# Exploring a minibinder interface on phosphoribosylglycinamide formyltransferase 1

Our target is phosphoribosylglycinamide formyltransferase 1, and the surface our binder covers consists of an exposed strand, the helices on either side of it and the nearby amino terminus. It offers backbone groups for hydrogen bonding and greasy side chains bordered by positive charges.

Here is the target sequence: MRILSPEFIKKFKNRILNIHPSILPAFPGLDAQRQAIESGASHSGCTVHFVDEGVDTGPILVQETVKIKNDDTEETLSKRILAKEHKAYPEAVRLIAEKKISVVGRKVKILS

And here is our starting minibinder, 76 residues long: RRQAFVLNLEELERFRRRARRLAEAEDGEDGEKRRRKAFYRRFKRAYRRAKKTGKPQVIVFDEDEDFDDDLLEILQ

Structure prediction before any mutation:
């Protein structure tokens, strides 16, 4: 994975979307599914957010939750989260295309 | 992972021109040339939609498959 420079990200402020396999701000960075399982949390999920200069810190648009099962592995949790990503990412894109997003500071407002 | 870029008409016009320039370059291997042409087609299509609709366009790139030096050059 290539790392986008701060200058590039600043040029595209609030224009680049990423999807992360946790309920941010929990479990940022690499191996989010392993972090979630090891934490003993009952839930995780995915988050669609704008890319900023930090790691997984940009304004959040859409989140979807999944339950973490007692017998989950990273693989089974990842597959369950991936199914929710297929719902979350198109929703975020639709909201942007329909101009239903307003970013105020670090918060995203969904306009009706 | 996939990243989606929200691009306005001005950006799409600029990126389409850069992508065209790279696609028309005669240097590079056949695989690189085909990849550059594919980028050009994607930006050209998005540019046409933006011009026709007056709305910004969303282009989705796969970090593992799409993000290379050519794409980063186009997006700069």
């Amino acid at each position: 994975m290539r790392i986008l420079s701060p200058e590039f990200i600043k040029k595209f402020k609030n224009r680049i979307l990423n999807i992360h396999p946790s309920i941010l701000p929990a479990f940022p960075g690499l191996d989010a599914q392993r972090q979630a399982i090891e934490s003993g949390a009952s839930h995780s999920g995915c988050t669609v957010h704008f890319v900023d200069e930090g790691v997984d810190t940009g304004p959040i648009l859409v989140q979807e939750t999944v339950k973490i099962k007692n017998d989950d592995t990273e693989e089974t949790l990842s597959k369950r989260i991936l199914a929710k990503e297929h719902k979350a990412y198109p929703e975020a894109v639709r909201l942007i295309a329909e101009k239903k997003i307003s970013v105020v500071g670090r918060k995203v407002k969904i306009l009706s | 992972r996939r990243q989606a870029f929200v691009l306005n008409l001005e950006e799409l016009e600029r990126f389409r021109r850069r992508a065209r320039r790279l696609a028309e370059a005669e240097d590079g291997e056949d695989g690189e040339k085909r990849r550059r042409k594919a980028f050009y087609r994607r930006f050209k299509r998005a540019y046409r939609r933006a011009k026709k609709t007056g709305k910004p366009q969303v282009i989705v790139f796969d970090e593992d498959e799409d993000f290379d030096d050519d794409l980063l050059e186009i997006l700069q």

All structures are computed, and every verdict comes from a predicted score for the interface, with no affinity measured.

At the outset, the binder's first strand pairs with target Arg15 and Leu17, while its third helix reaches target Arg2 and Phe8. At each step we make substitutions in the best design so far, which we call the template, and compare the two.

## Step 1: Arg1Val, Leu72Arg and Leu75Asn

We begin with Arg1Val, Leu72Arg and Leu75Asn, which together are predicted to be damaging. In the template, binder Arg1 only grazes the target, while Leu72 and Leu75, in the third helix, rest against target Arg2 and Phe8. The variant cannot be placed reliably. Making both leucines polar may cost nonpolar contact, but we cannot separate the three effects.

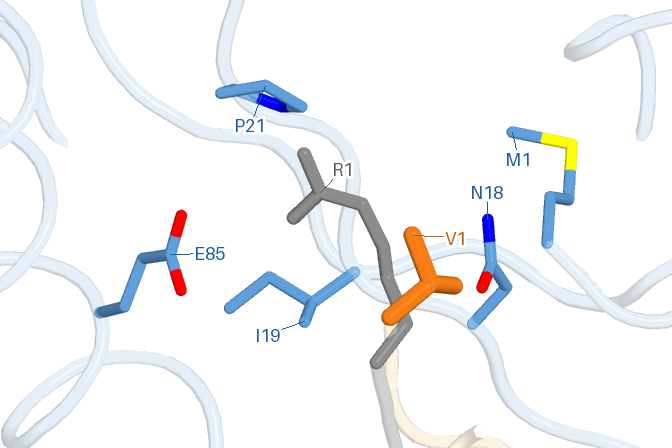
Arg1Val near target Met1, Asn18 and Ile19, with the old side chain gray, the new one orange and target residues blue. Here and below, any dashes link polar atoms that lie close in one sampled model; the text goes by what most predictions agree on, which may be fewer bonds.

## Step 2: Ala4Val, Val6Lys and Gln76Met

Combining Ala4Val, Val6Lys and Gln76Met gives a poorer predicted binder. Binder Ala4 and Val6 pair with the target strand, Val6 also touches target Ile96, and terminal Gln76 makes a backbone hydrogen bond with target Lys11. The variant has no trustworthy pose. A lysine beside target Arg15 and Ile96 could be unwelcome, though that is conjecture.

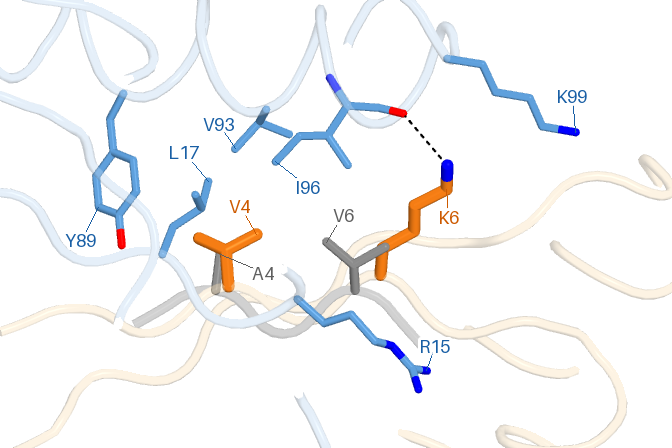
Ala4Val and Val6Lys with target Arg15, Leu17, Tyr89 and Ile96.

## Step 3: Asp69Glu

Asp69Glu is predicted to be tolerated, scoring about the same, and the template stays. The aspartate, in the binder's third helix, forms a salt bridge with target Arg2; the longer glutamate makes no lasting contact. That bridge seems to contribute little.

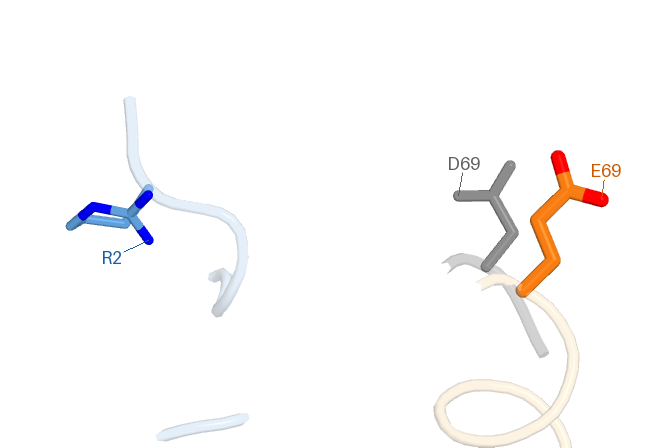
Asp69Glu and target Arg2.

## Step 4: Gln3Leu

With Gln3Leu, the modelled interaction gets much stronger. The glutamine, in the binder's first strand, lies against target Ile16. Leucine keeps that contact and adds target Leu4, although binder Glu63 leaves target Met1. A hydrocarbon side chain probably suits these greasy neighbours better than an amide does. This becomes our template.

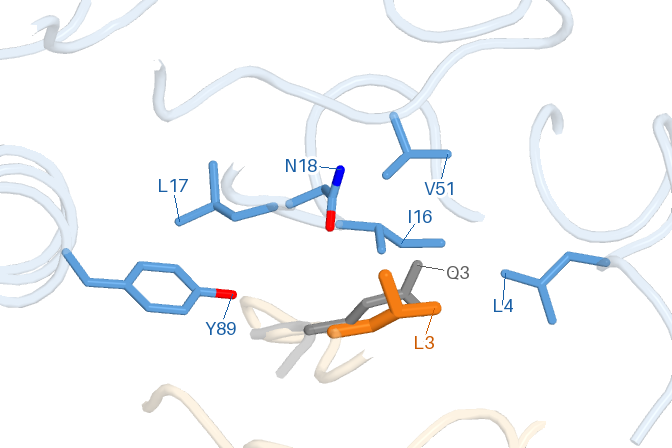
Gln3Leu among target Leu4, Ile16 and Asn18.

## Step 5: Ala4Lys

Next door, Ala4Lys is inferior by the score. Both residues hydrogen-bond to the backbone of target Leu17 and touch target Tyr89, but lysine loses alanine's packing against Leu17. That may be the cost in this setting.

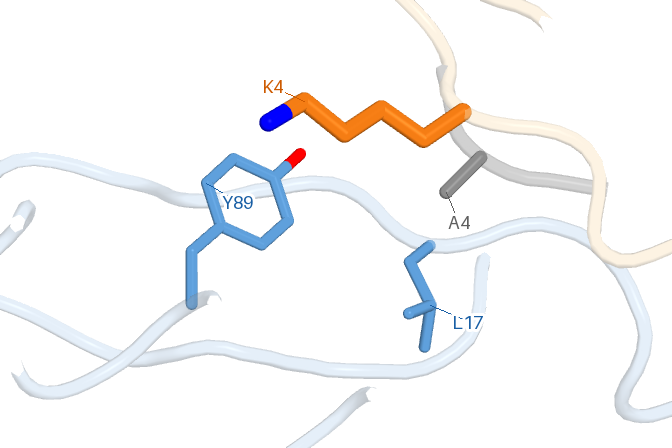
Ala4Lys beside target Leu17 and Tyr89.

## Step 6: Phe5Asn

Phe5Asn makes a far poorer predicted binder. From the binder's first strand, the ring nestles among target Phe8, Phe12 and Ile16; with asparagine, no dependable pose emerges. A small polar amide presumably cannot cover this hydrophobic patch.

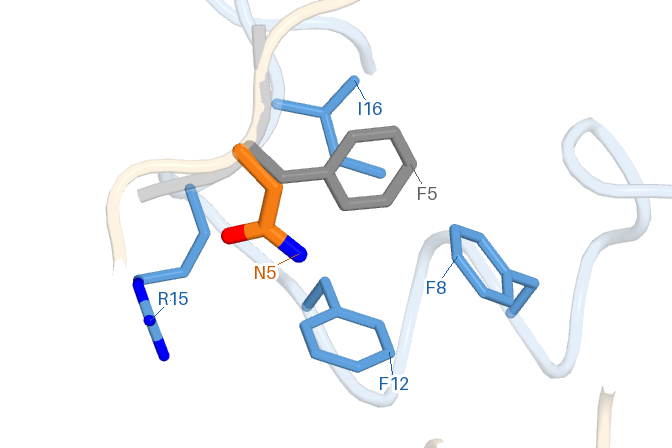
Phe5Asn with target Phe8, Phe12 and Ile16.

## Step 7: Asp68Glu

The modelled interaction gets weaker with Asp68Glu. This binder loop residue has no persistent partner as aspartate, and as glutamate it forms a salt bridge with target Arg2. Meanwhile, binder Phe5 loses target Phe12 and binder Phe67 loses target Leu4. The new bridge apparently fails to repay the lost packing.

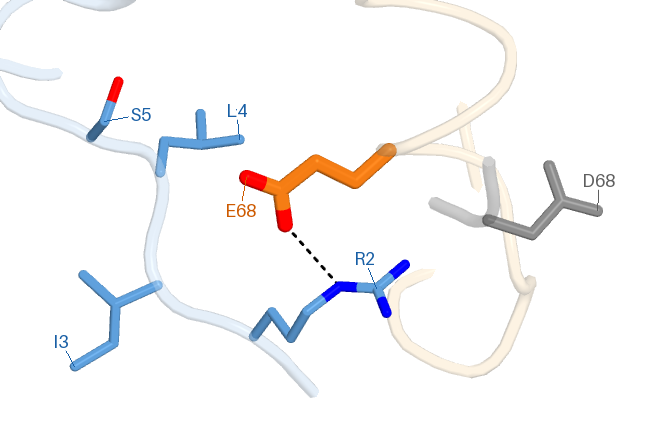
Asp68Glu near target Arg2, Ile3 and Leu4, with the old binder superimposed on the new pose.

## Step 8: Leu75Lys

Leu75Lys is predicted to be severely damaging. Binder Leu75 now sits against target Phe8 and Phe12, with a backbone hydrogen bond to target Lys11. Lysine holds none of these, and the bond from binder Gln76 goes too. A positive charge likely fits badly beside two aromatic rings and another lysine.

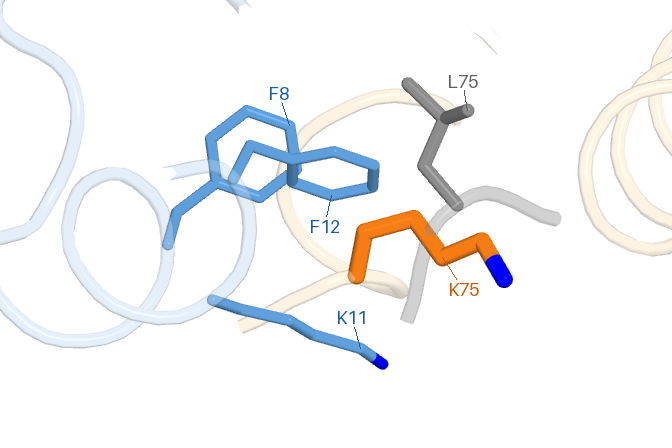
Leu75Lys with target Phe8, Lys11 and Phe12.

## Step 9: Ala4Lys, Val6Met and Val58Ala

Together, Ala4Lys, Val6Met and Val58Ala are superior by the score, and all three enter the template. Binder Met6 keeps valine's strand pairing and contact with target Ile96, trading packing against target Arg15 for Leu17 and Val93. Binder Lys4 gives up packing against Leu17 but reaches Val93, which position 58, in the second strand, still touches as alanine.

Remember that Ala4Lys alone scores worse, so context matters. Perhaps the flexible methionine covers what lysine leaves bare, but no single substitution can take the credit.

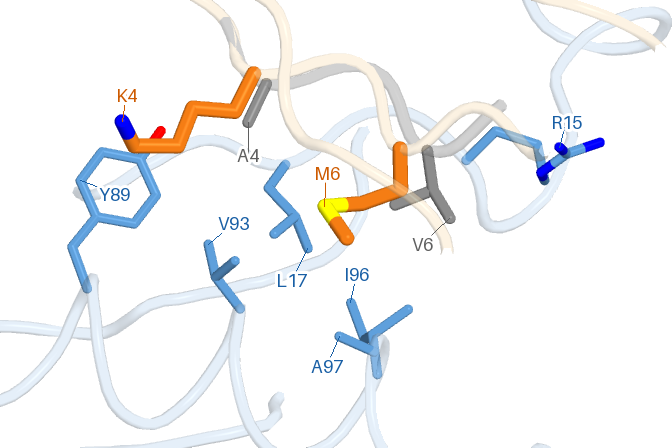
Val6Met and Ala4Lys with target Leu17, Tyr89, Val93 and Ile96.

## Step 10: Lys55His, Asp64Ser and Leu75Glu

The combination of Lys55His, Asp64Ser and Leu75Glu is far inferior by the score. In the binder's loops, His55 gains a hydrogen bond to the backbone of target Ala97, while Ser64 loses aspartate's contact with target Met1. Binder Glu75 abandons target Phe8 and Phe12 and merely brushes Lys11. Given step 8, a charge at 75 is the likeliest cause, though it is not isolated here.

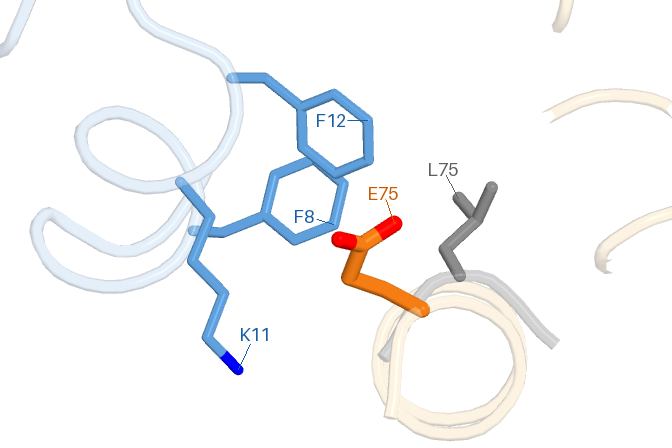
Leu75Glu with target Phe8, Lys11 and Phe12.

## Step 11: Glu11Tyr

With Glu11Tyr, the modelled interaction gets much weaker. The glutamate, in the binder's first helix, forms a salt bridge with target Arg15. Tyrosine instead touches target Ile19 and hydrogen-bonds to target Glu85 as the pose shifts, and binder Leu3, Lys4 and Met6 lose contacts. The original charge pair may help hold the binder in position.

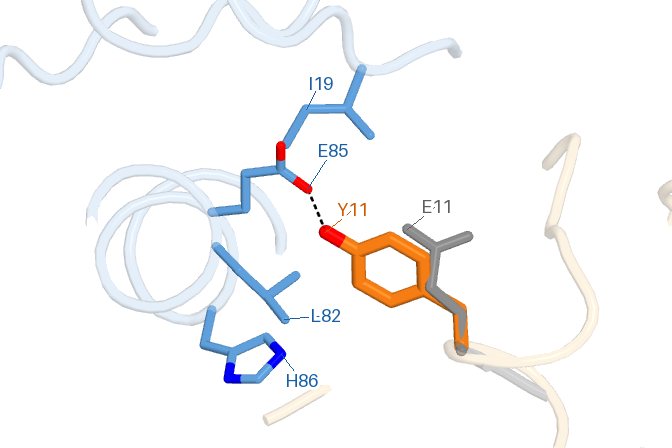
Glu11Tyr near target Ile19 and Glu85, with the old binder superimposed on the new pose.

## Step 12: Leu7Phe

Leu7Phe is predicted to be advantageous, and we carry it forward. Both side chains reach from the binder's first strand to target Phe12, and a ring may offer that residue a broader surface. Changes elsewhere could also matter: binder Leu3 gains target Leu4, and binder Phe67 and Leu71 gain target Ile3, while binder Lys4, Phe5 and Phe67 shed other contacts.

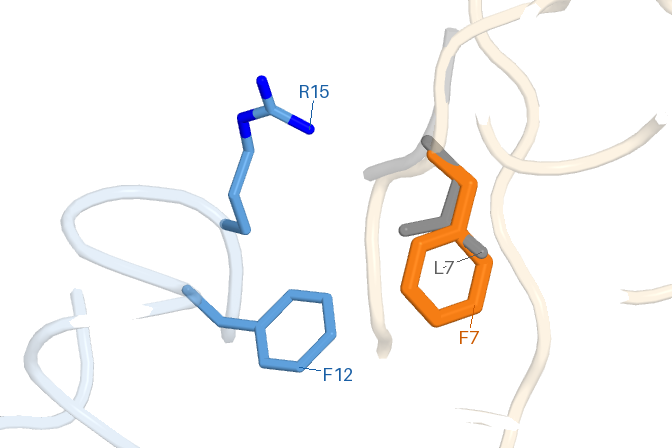
Leu7Phe beside target Phe12 and Arg15.

## Step 13: Phe5Asn, Met6Ala and Pro56Leu

Phe5Asn, Met6Ala and Pro56Leu yield a much poorer predicted binder. In the template, Phe5 covers target Phe8 and Ile16, Met6 covers target Val93 and Ile96, and the loop residue Pro56 meets target Ala97. The variant's placement is uncertain. Phe5Asn has this effect alone, so we learn little about its companions.

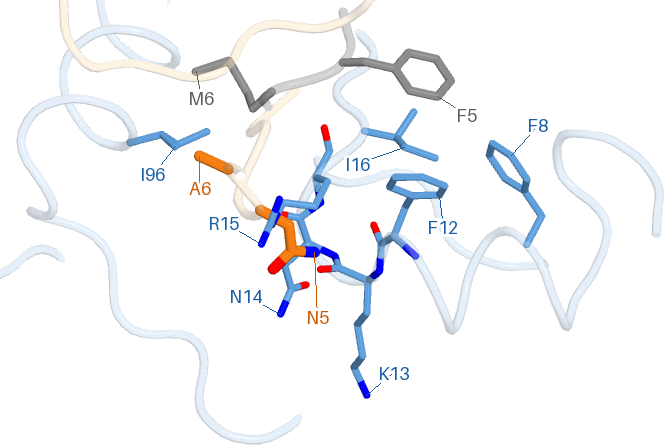
Met6Ala and Phe5Asn near target Phe8, Ile16 and Ile96, with the variant superimposed on the earlier pose.

## Step 14: Leu75Tyr

Leu75Tyr is predicted to be highly damaging. Tyrosine touches target Phe12 and Lys11 and hydrogen-bonds to the Lys11 backbone, but loses leucine's contact with target Phe8. Binder Phe15 and Phe67 also lose their packing, while binder Asp69 gains a salt bridge with target Arg2. The bulky ring may simply fit poorly.

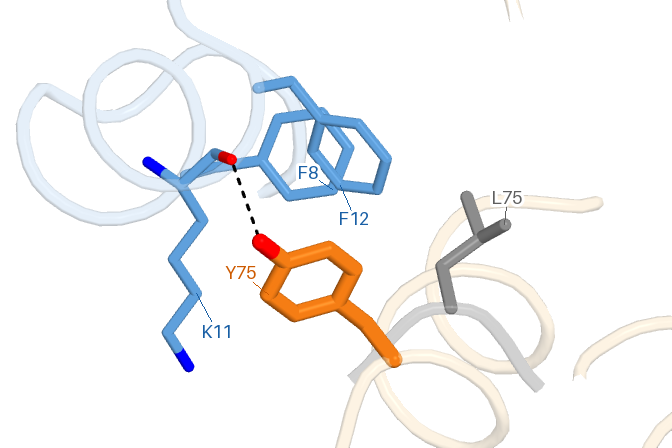
Leu75Tyr with target Phe8, Lys11 and Phe12.

## Step 15: Phe67Tyr

Phe67Tyr comes out inferior by the score. In this binder loop, phenylalanine lies against target Ile3 and Leu4. Tyrosine keeps Ile3 but exchanges Leu4 for packing and a backbone hydrogen bond with target Met1. Binder Phe5 changes partners, and binder Leu71 and Leu72 leave Ile3. The added hydroxyl may unsettle this nonpolar cluster.

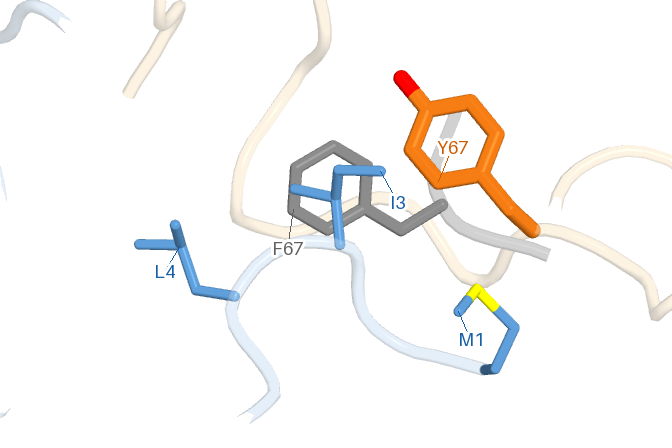
Phe67Tyr with target Met1, Ile3 and Leu4.

## Step 16: Leu75Met

Leu75Met weakens the modelled interaction. Methionine retains leucine's contacts with target Phe8, Phe12 and Lys11, so these do not explain the result. Elsewhere the picture is mixed, with binder Phe67 and Leu71 losing target Ile3 and Phe67 gaining target Phe8. Leucine's branched shape may matter.

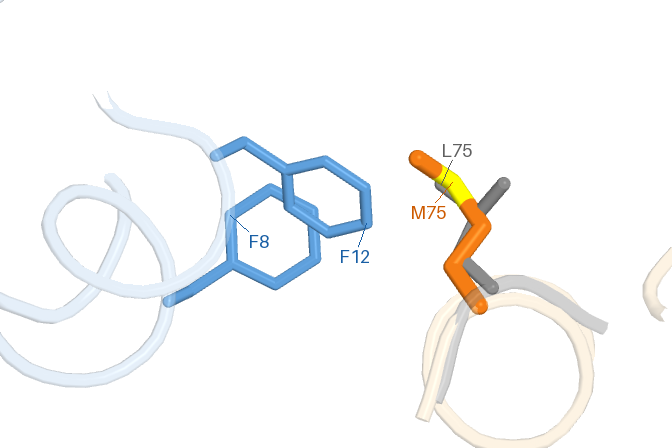
Leu75Met against target Phe8 and Phe12.

## The resulting design

The best design comes from step 12 and carries Gln3Leu, Ala4Lys, Val6Met, Leu7Phe and Val58Ala. It is a far better predicted binder than the start, with a confidently modelled interface.

Here is its sequence: RRLKFMFNLEELERFRRRARRLAEAEDGEDGEKRRRKAFYRRFKRAYRRAKKTGKPQAIVFDEDEDFDDDLLEILQ

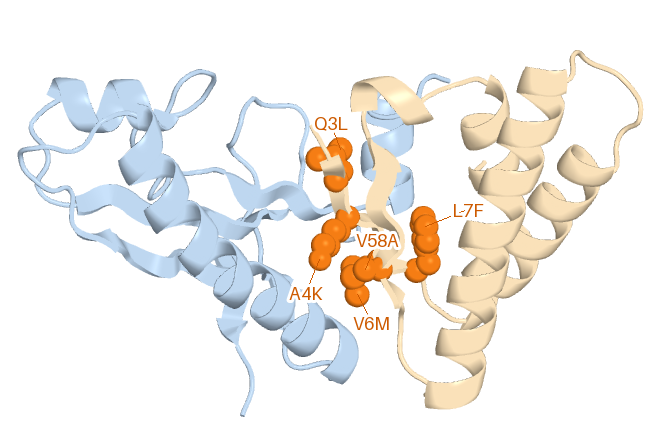
The final complex, with the target pale blue, the binder pale orange and side chains that differ from the start as orange spheres.

## What this target wants

The predictions favor a binder strand whose backbone, at positions 4 and 6, pairs with target Leu17 and Arg15. Around that pairing they favor hydrophobic side chains: binder Leu3 against target Leu4 and Ile16, Phe5 against target Phe8 and Ile16, and Phe7 against target Phe12. Binder Met6 reaches target Val93 and Ile96, but is supported only in combination with Lys4 and Ala58.

Beyond the strand, they favor phenylalanine at binder position 67, over target Ile3 and Leu4, and leucine at 75, over target Phe8 and Phe12. Keeping binder Glu11 opposite target Arg15 looks worthwhile, whereas salt bridges to target Arg2 show no benefit.

They argue against a small polar residue at binder position 5, tyrosine at 11 or 67, and charge or extra bulk at 75, where even methionine falls short. Above all, they disfavor buying a new polar contact at the price of nonpolar packing.